# Designing a minibinder for biotin carboxyl carrier protein

The target is the biotin carboxyl carrier protein of acetyl-CoA carboxylase from Haematobacter, possibly one domain of it: MDIDHIKSLIQAAHDAGLSELTVREAGLTIHIQRGTASSGASVEAAPVETRTPPAPSNGTSGHIVEAPMPGAFFRAGTPGDPPFVEIGATVEAGQTLAVIEAMKMLTPVKAAARGIVTTIHAGNGDTVEIGQPLFTIEDIG

The starting design is a 76-residue minibinder: GNPSEVDEMTAPLDKDGNTLTLKREVKDGKIKLTAIVTSKKGRVVDVEATMPKDHDKVPEIFMMITDIAVKLFKAN

Folding the sequences together gives this model.
Amino acid sequence: MDIDHIKSLIQAAHDAGLSELTVREAGLTIHIQRGTASSGASVEAAPVETRTPPAPSNGTSGHIVEAPMPGAFFRAGTPGDPPFVEIGATVEAGQTLAVIEAMKMLTPVKAAARGIVTTIHAGNGDTVEIGQPLFTIEDIG
Amino acid sequence: GNPSEVDEMTAPLDKDGNTLTLKREVKDGKIKLTAIVTSKKGRVVDVEATMPKDHDKVPEIFMMITDIAVKLFKAN
């Protein structure tokens, strides 16, 4: 299964102005629908605290790794284990830096490029929001 | 009835009052993942994915449908 191929099909359907799309591939079914919410039924989760993002470090080429989903941020995959990375660690592209627990699933947070971890913006067990900065990685050329 | 395992959360998407709802449902050896973005005016983008629960890329697919929901929402 090729996630990038599925993303391309969805982009094409969006460009064609479709309001509904179903993609089926190898036991995976994705259904997209756009519309107006009319149902009153919902399950409410408590909002998380709002925090001011820390100031980014400037003066070198780097990138910020943001939360891909909301959930509970953990620096290790198992309680009691050492963290995946520490400040000052060198990481490779695709290397797992942390996990986010949501919906009884652990979602890995991965480095986009090789670099050195200069800042860790969230603490172990913190609730994070989608798009929230988690790591600052200084690129190494 | 006797429901399958269901987990759901709603979190802020942004400062504009838009919300993201994520849902995970396990039933009959299958897992259904849902990402819903809702505007404060009631506009909805709903993306669902269904797969066998032992699929080896479930977290990646959840990230994918979440990203799709957010991008399609922001494109309109």

The site has three parts. The target's strand from L28 to G35 pairs with the binder's fourth strand. A target helix presents I3, I6, K7, I10 and H14 to the binder's helix. Finally, a largely hydrophobic patch around the target's M69, P70, M103 and M105 meets the binder's helix and first two strands.

Every structure and outcome here is a prediction, and none rests on a binding measurement. Each candidate adds binder mutations to the working design, the best so far, and is compared with it.

## The methionine patch and the paired strand

The first candidate combines L22Y, D46N and F62D. The binder's L22 rests on the target's P70 and M103, D46 pairs with target Q33, and F62 covers target M69, M103 and M105. It ranks far worse, and no reliable complex is predicted. Placing a carboxylate among methionines is probably costly, although the three mutations cannot be separated.

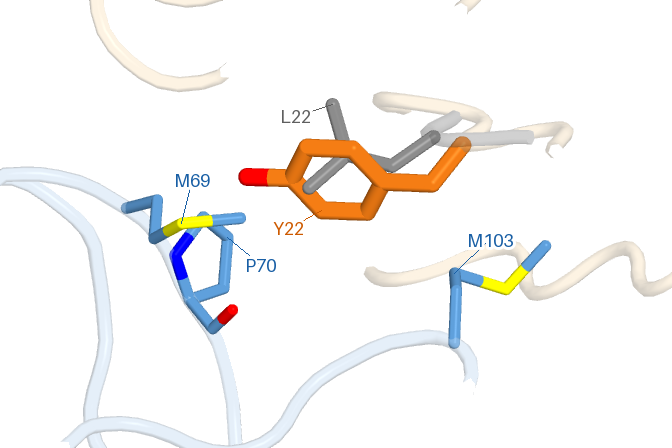
L22Y beside target M69, P70 and M103, with the old side chain gray, the new one orange and target residues blue. Throughout, dashed lines are the polar contacts of just the one model drawn; the text counts only contacts that most of the models share.

Next comes D46E alone, at the fourth-strand residue whose backbone hydrogen-bonds to target Q33. The ranking is essentially unchanged, so the starting design stays. E46 keeps the bond, as we would expect of an interaction that does not use the side chain.

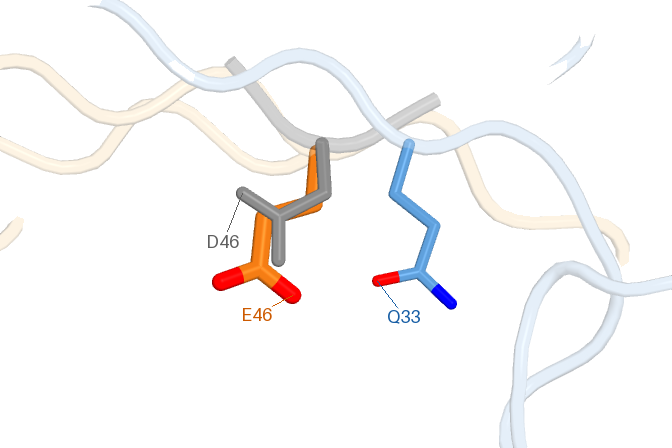
D46E with target Q33.

E8D shortens a first-strand residue that only grazes target M103. This candidate is about level by the score and is not kept. D8 grazes the same methionine, suggesting that side-chain length matters little here. The binder's I61 loses contact with target M1 at no evident cost.

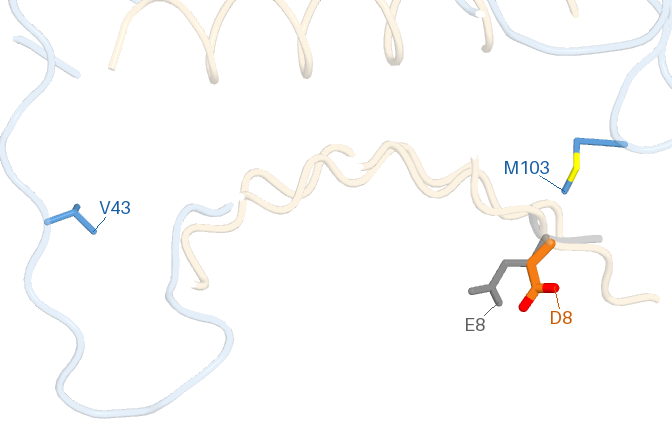
E8D with target V43 and M103.

Now take D7W, T66I and N76S together. The binder's D7 lies against target M103 and K104, forming a salt bridge with the lysine. T66 brushes target P68, M69 and I130, and the terminal N76 brushes target R34. The candidate ranks better and becomes the working design.

W7 gives up the salt bridge but still lies on M103 and K104, I66 settles against M69, and S76 makes no lasting contact. The binder's R24 gains a hydrogen bond to the backbone of target K104, while contacts with target A37 and M105 are reduced. Extra nonpolar surface on the patch may explain the gain, but no single mutation can take the credit.

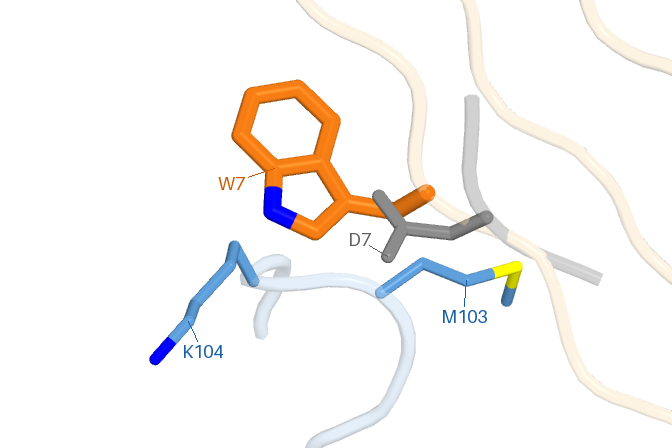
D7W against target M103 and K104.

## The binder's helix

A49G and L72H alter a fourth-strand alanine that skims target L28, T29 and I30, and a helix leucine that touches target I32. The result ranks about the same and is not adopted.

The modelled pose shifts, however. G49 now lies near target L18, E20 and L21, while H72 touches target V23 and hydrogen-bonds to target E25. The binder's D46 pairs with target R24 in place of Q33. Similar rankings can therefore conceal different interfaces.

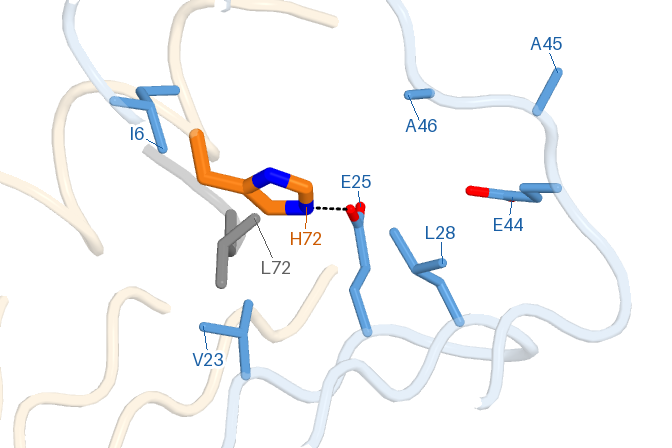
L72H with target residues including V23, E25 and L28.

The next pair is E8K and M63L. The binder's E8 is at the fringe of target M103, and M63, in the helix, touches target P68 and T107. This candidate is superior by the score, and both mutations are carried forward. K8 remains peripheral, whereas L63 also reaches target M69, though the binder's P59 loses target M105. Leucine may fit this hollow more snugly than flexible methionine, but the charge reversal could also contribute.

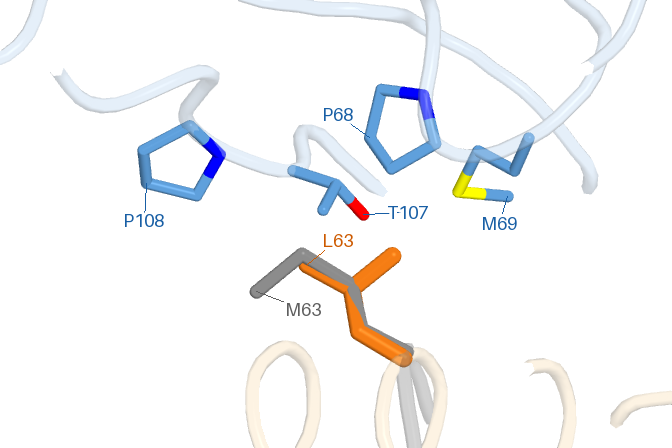
M63L among target P68, M69, T107 and P108.

F62L changes the neighbouring helix residue, whose ring now sits on target M103 and M105. It ranks better, giving a new working design. L62 touches both methionines and M69 as well. The binder's V58 and P59 gain target M105 and its R24 gains M103, while its M9 loses M103 and its L20 loses I130. The smaller, still hydrophobic side chain probably lets the helix seat more closely on the patch.

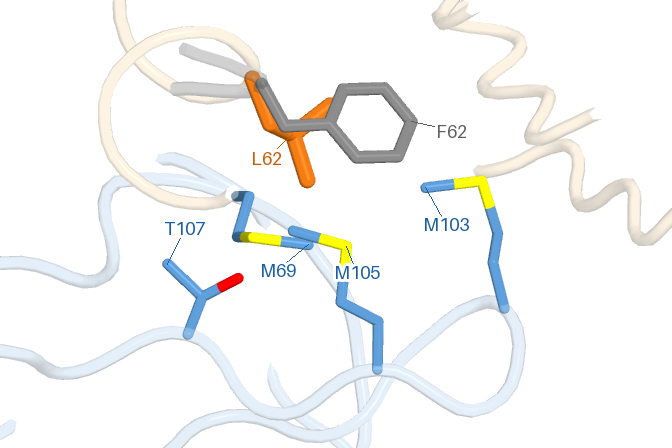
F62L with target M69, M103, M105 and T107.

Consider E48Q, P59M and L72F. The binder's E48 pairs with target H31, P59 rests on target M105, T107 and P108, and L72 meets target H14 and I32. Together they rank worse and are dropped. All those contacts survive, and F72 even adds target I10, so the contacts do not explain the decline. Losing a proline early in the helix or crowding it with a larger ring are possible causes.

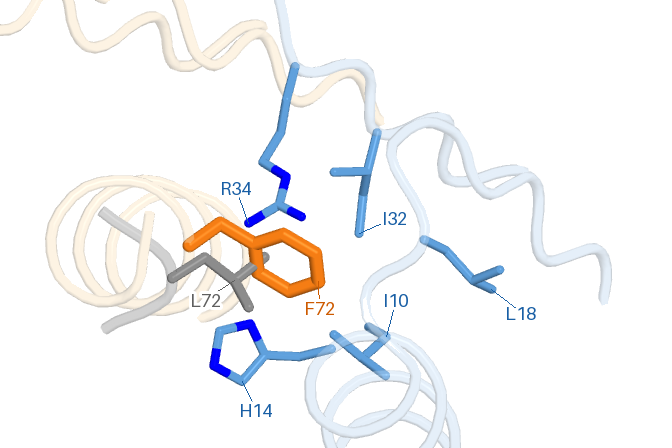
L72F with target I10, H14, L18, I32 and R34.

Another candidate carries L22I, V47I and L63K. The binder's L22 touches target P70 and M103, V47 touches target I32, and L63 touches target P68, M69 and T107. It proves far inferior by the score. Both isoleucines keep their predecessors' contacts. K63 hydrogen-bonds to the backbone of target P108 but leaves M69. A charge in this mostly nonpolar hollow is a plausible culprit, though the isoleucines may share the blame.

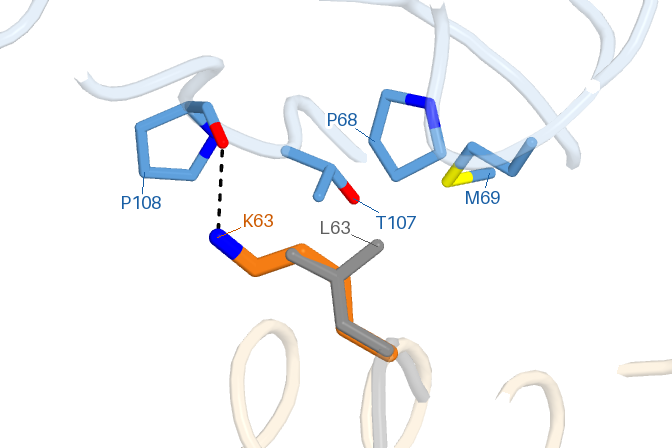
L63K with target P68, M69, T107 and P108.

## The binder's sheet and the rim

L22E, V44P and E60Q come as a set. The binder's L22 covers target P70 and M103, V44 pairs with target G35 and touches A37, and E60 skims target I3 and K110. The set ranks far worse. E22 stays against the same nonpolar residues, while P44 and Q60 have no stable contacts. Proline lacks the amide hydrogen used in strand pairing, so it probably frays the sheet, and partly burying glutamate may add to the cost.

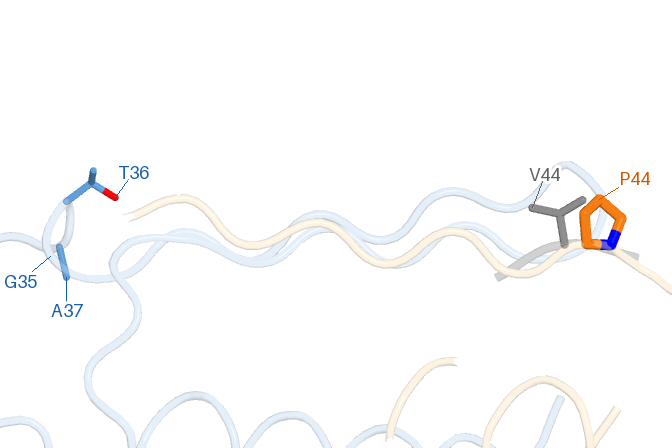
V44P beside target G35, T36 and A37.

V37A and D67N affect a third-strand valine away from the target and a helix aspartate that by now only brushes target K7. The ranking hardly moves, and neither is kept. A37 of the binder also makes no contact, and N67 still brushes K7. The salt bridge that D67 made in the starting design has already faded, so its charge apparently contributes little.

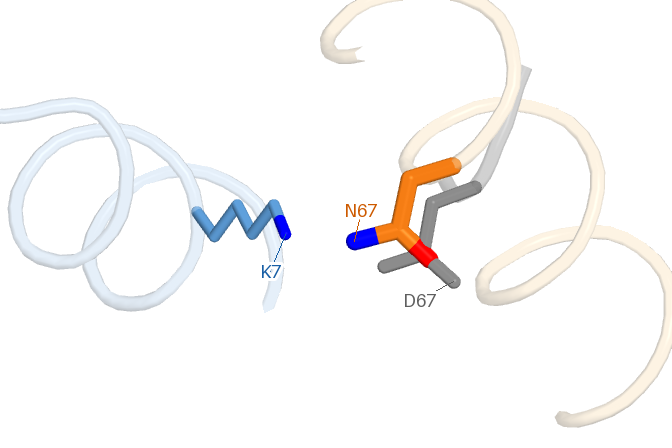
D67N near target K7.

L22E returns, paired with I68V. The binder's L22 lies on target P70 and M103, and I68 on target I10. This candidate is inferior by the score. Both new residues retain those partners, though the binder's P52 loses target G27. The shared glutamate makes a charge on P70 look unfavourable, but the shorter valine could also cover I10 less well.

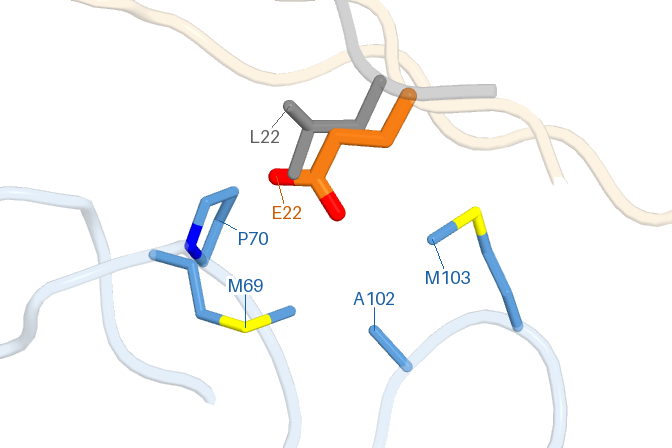
L22E with target M69, P70, A102 and M103.

W7R replaces the binder's tryptophan lying across target M103 and K104. The two designs rank about equally, and tryptophan stays. R7 touches the same pair, presumably through its long aliphatic stem. An aromatic ring thus seems unnecessary here, and even a positive charge beside K104 is tolerated.

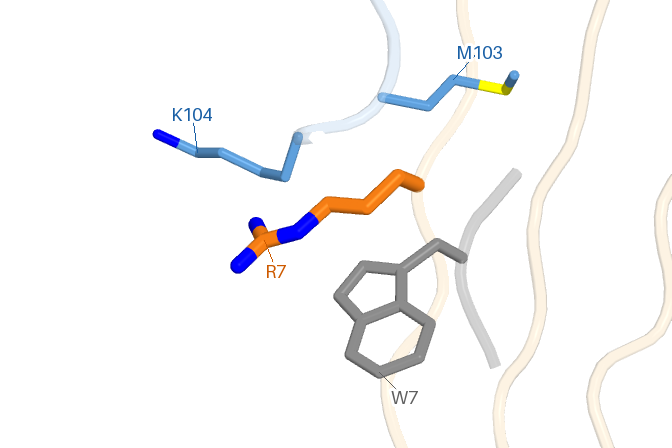
W7R against target M103 and K104.

In L13K with L22M, the mutated residues are a loop leucine on target I130 and the second-strand leucine on target P70 and M103. The candidate ranks far worse. K13 no longer holds I130, while M22 keeps its partners and adds target M69. Losing the loop's hydrophobic contact may be responsible, or methionine may fit poorly despite its reach.

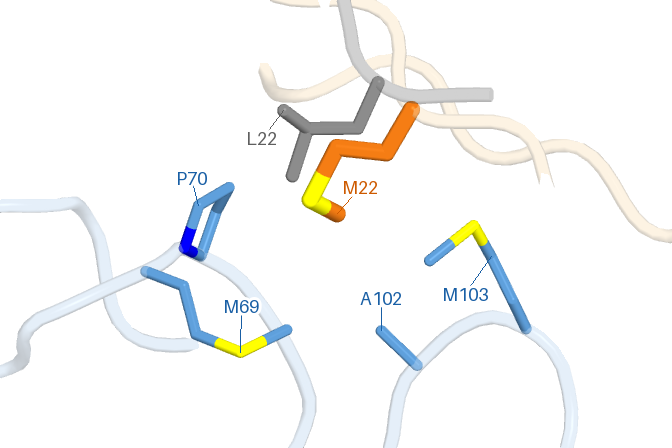
L22M with target M69, P70, A102 and M103.

## The helix face and the strand edge

L63Q alters only the binder's leucine against target P68, M69 and T107. It ranks worse. Q63 keeps P68 and T107 but loses M69, just as lysine does. This single mutation supports the inference that the hollow prefers a nonpolar side chain, even to an uncharged polar one.

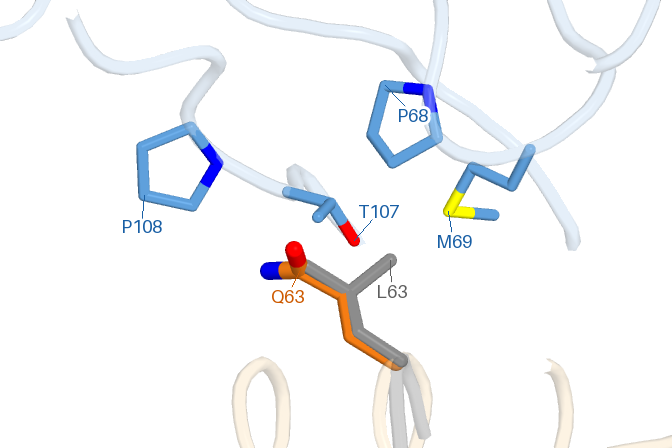
L63Q with target P68, M69, T107 and P108.

V70I enlarges a helix residue at the fringe of target I130. By the score it is neither superior nor inferior, and valine is retained. I70 still only grazes I130, so one extra carbon seems too little to close the gap. Elsewhere, the binder's L72 gains target I10, its M64 loses target K7, and its K71 approaches that like-charged lysine.

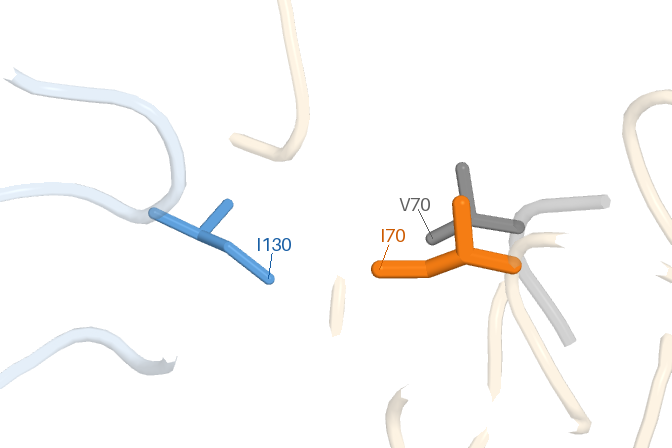
V70I near target I130.

R43T, T50Y and I66Y arrive together. The binder's R43 skims target G35 and T36, T50 pairs with target T29, and I66 now lightly touches target P68, M69 and I130. The combination is far inferior by the score and yields no trustworthy pose. Two bulky tyrosines may obstruct the fit, but there are no contacts from which to judge.

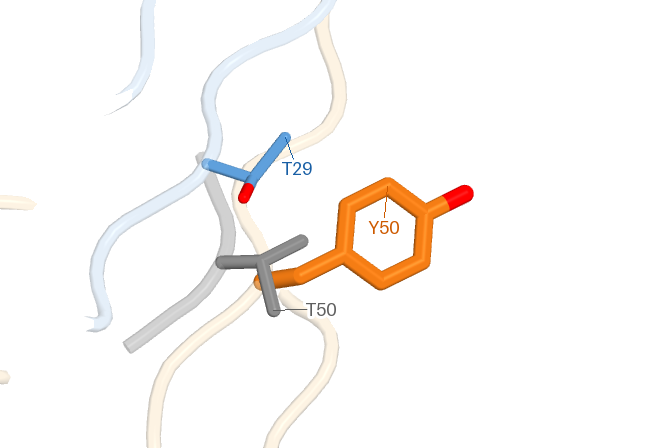
T50Y with target T29.

R24S and R43M remove two binder arginines. R24 hydrogen-bonds to the backbone of target M103 and K104 and lies against M103 and M105, whereas R43 only skims target G35 and T36. The pair ranks worse. S24 makes only slight contact with M103, and M43 is as peripheral as before. Serine is too short to replace those hydrogen bonds, making it the likelier cause.

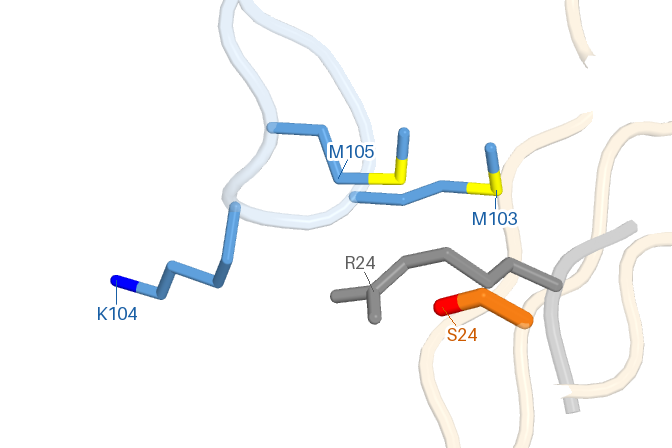
R24S with target M103, K104 and M105.

E48Q is now tried alone, at the binder residue paired with target H31. It ranks about the same and is not carried forward. Q48 preserves the backbone bond, and a few contacts lost elsewhere have no evident effect. The earlier decline with E48Q therefore points toward P59M, L72F or their combination.

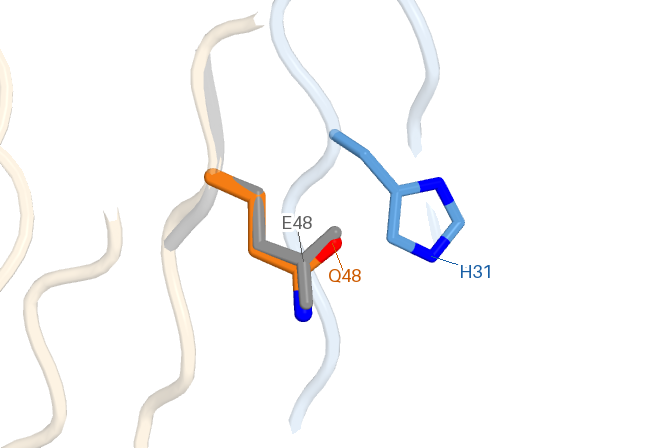
E48Q with target H31.

## The whole interface

The best design overall is the one reached with F62L, carrying D7W, E8K, F62L, M63L, T66I and N76S. It ranks far better than the start, and its interface is predicted with confidence.

Its sequence is: GNPSEVWKMTAPLDKDGNTLTLKREVKDGKIKLTAIVTSKKGRVVDVEATMPKDHDKVPEILLMIIDIAVKLFKAS

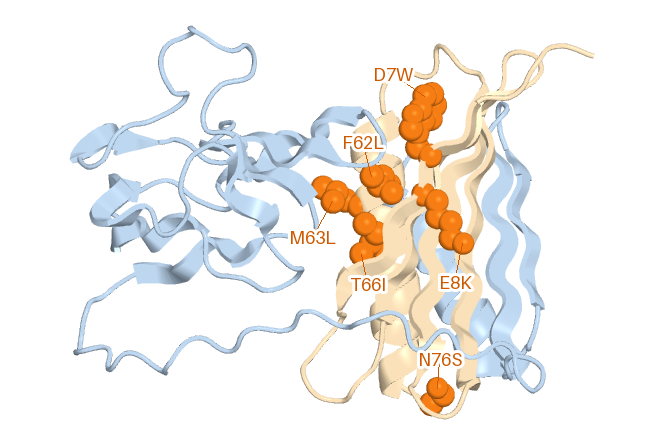
The final complex, with the target pale blue, the binder pale orange and side chains that differ from the start as orange spheres.

The predictions favor nonpolar side chains of moderate size on the target's M69, P70, M103 and M105. Leucine at binder position 62 outranks phenylalanine, and leucine at 63 outranks glutamine. Leucines at 22 and 13 are also worth keeping: every candidate replacing either ranks worse, though always with other mutations present. At the rim, binder position 7 accepts tryptophan or arginine, while R24 supplies the reach to hydrogen-bond with the backbone of target M103 and K104.

The favored design also pairs binder residues 42, 44, 46, 48 and 50 with the backbone of target A37, G35, Q33, H31 and T29, and conservative changes at 46 and 48 are tolerated. The binder's I61, M64, I68 and L72 present a hydrophobic face to the target's helix. The predictions argue against polar or charged groups in the centre of the patch and, less directly, against proline in the paired strand and added aromatic bulk at positions 22, 50, 66 and 72.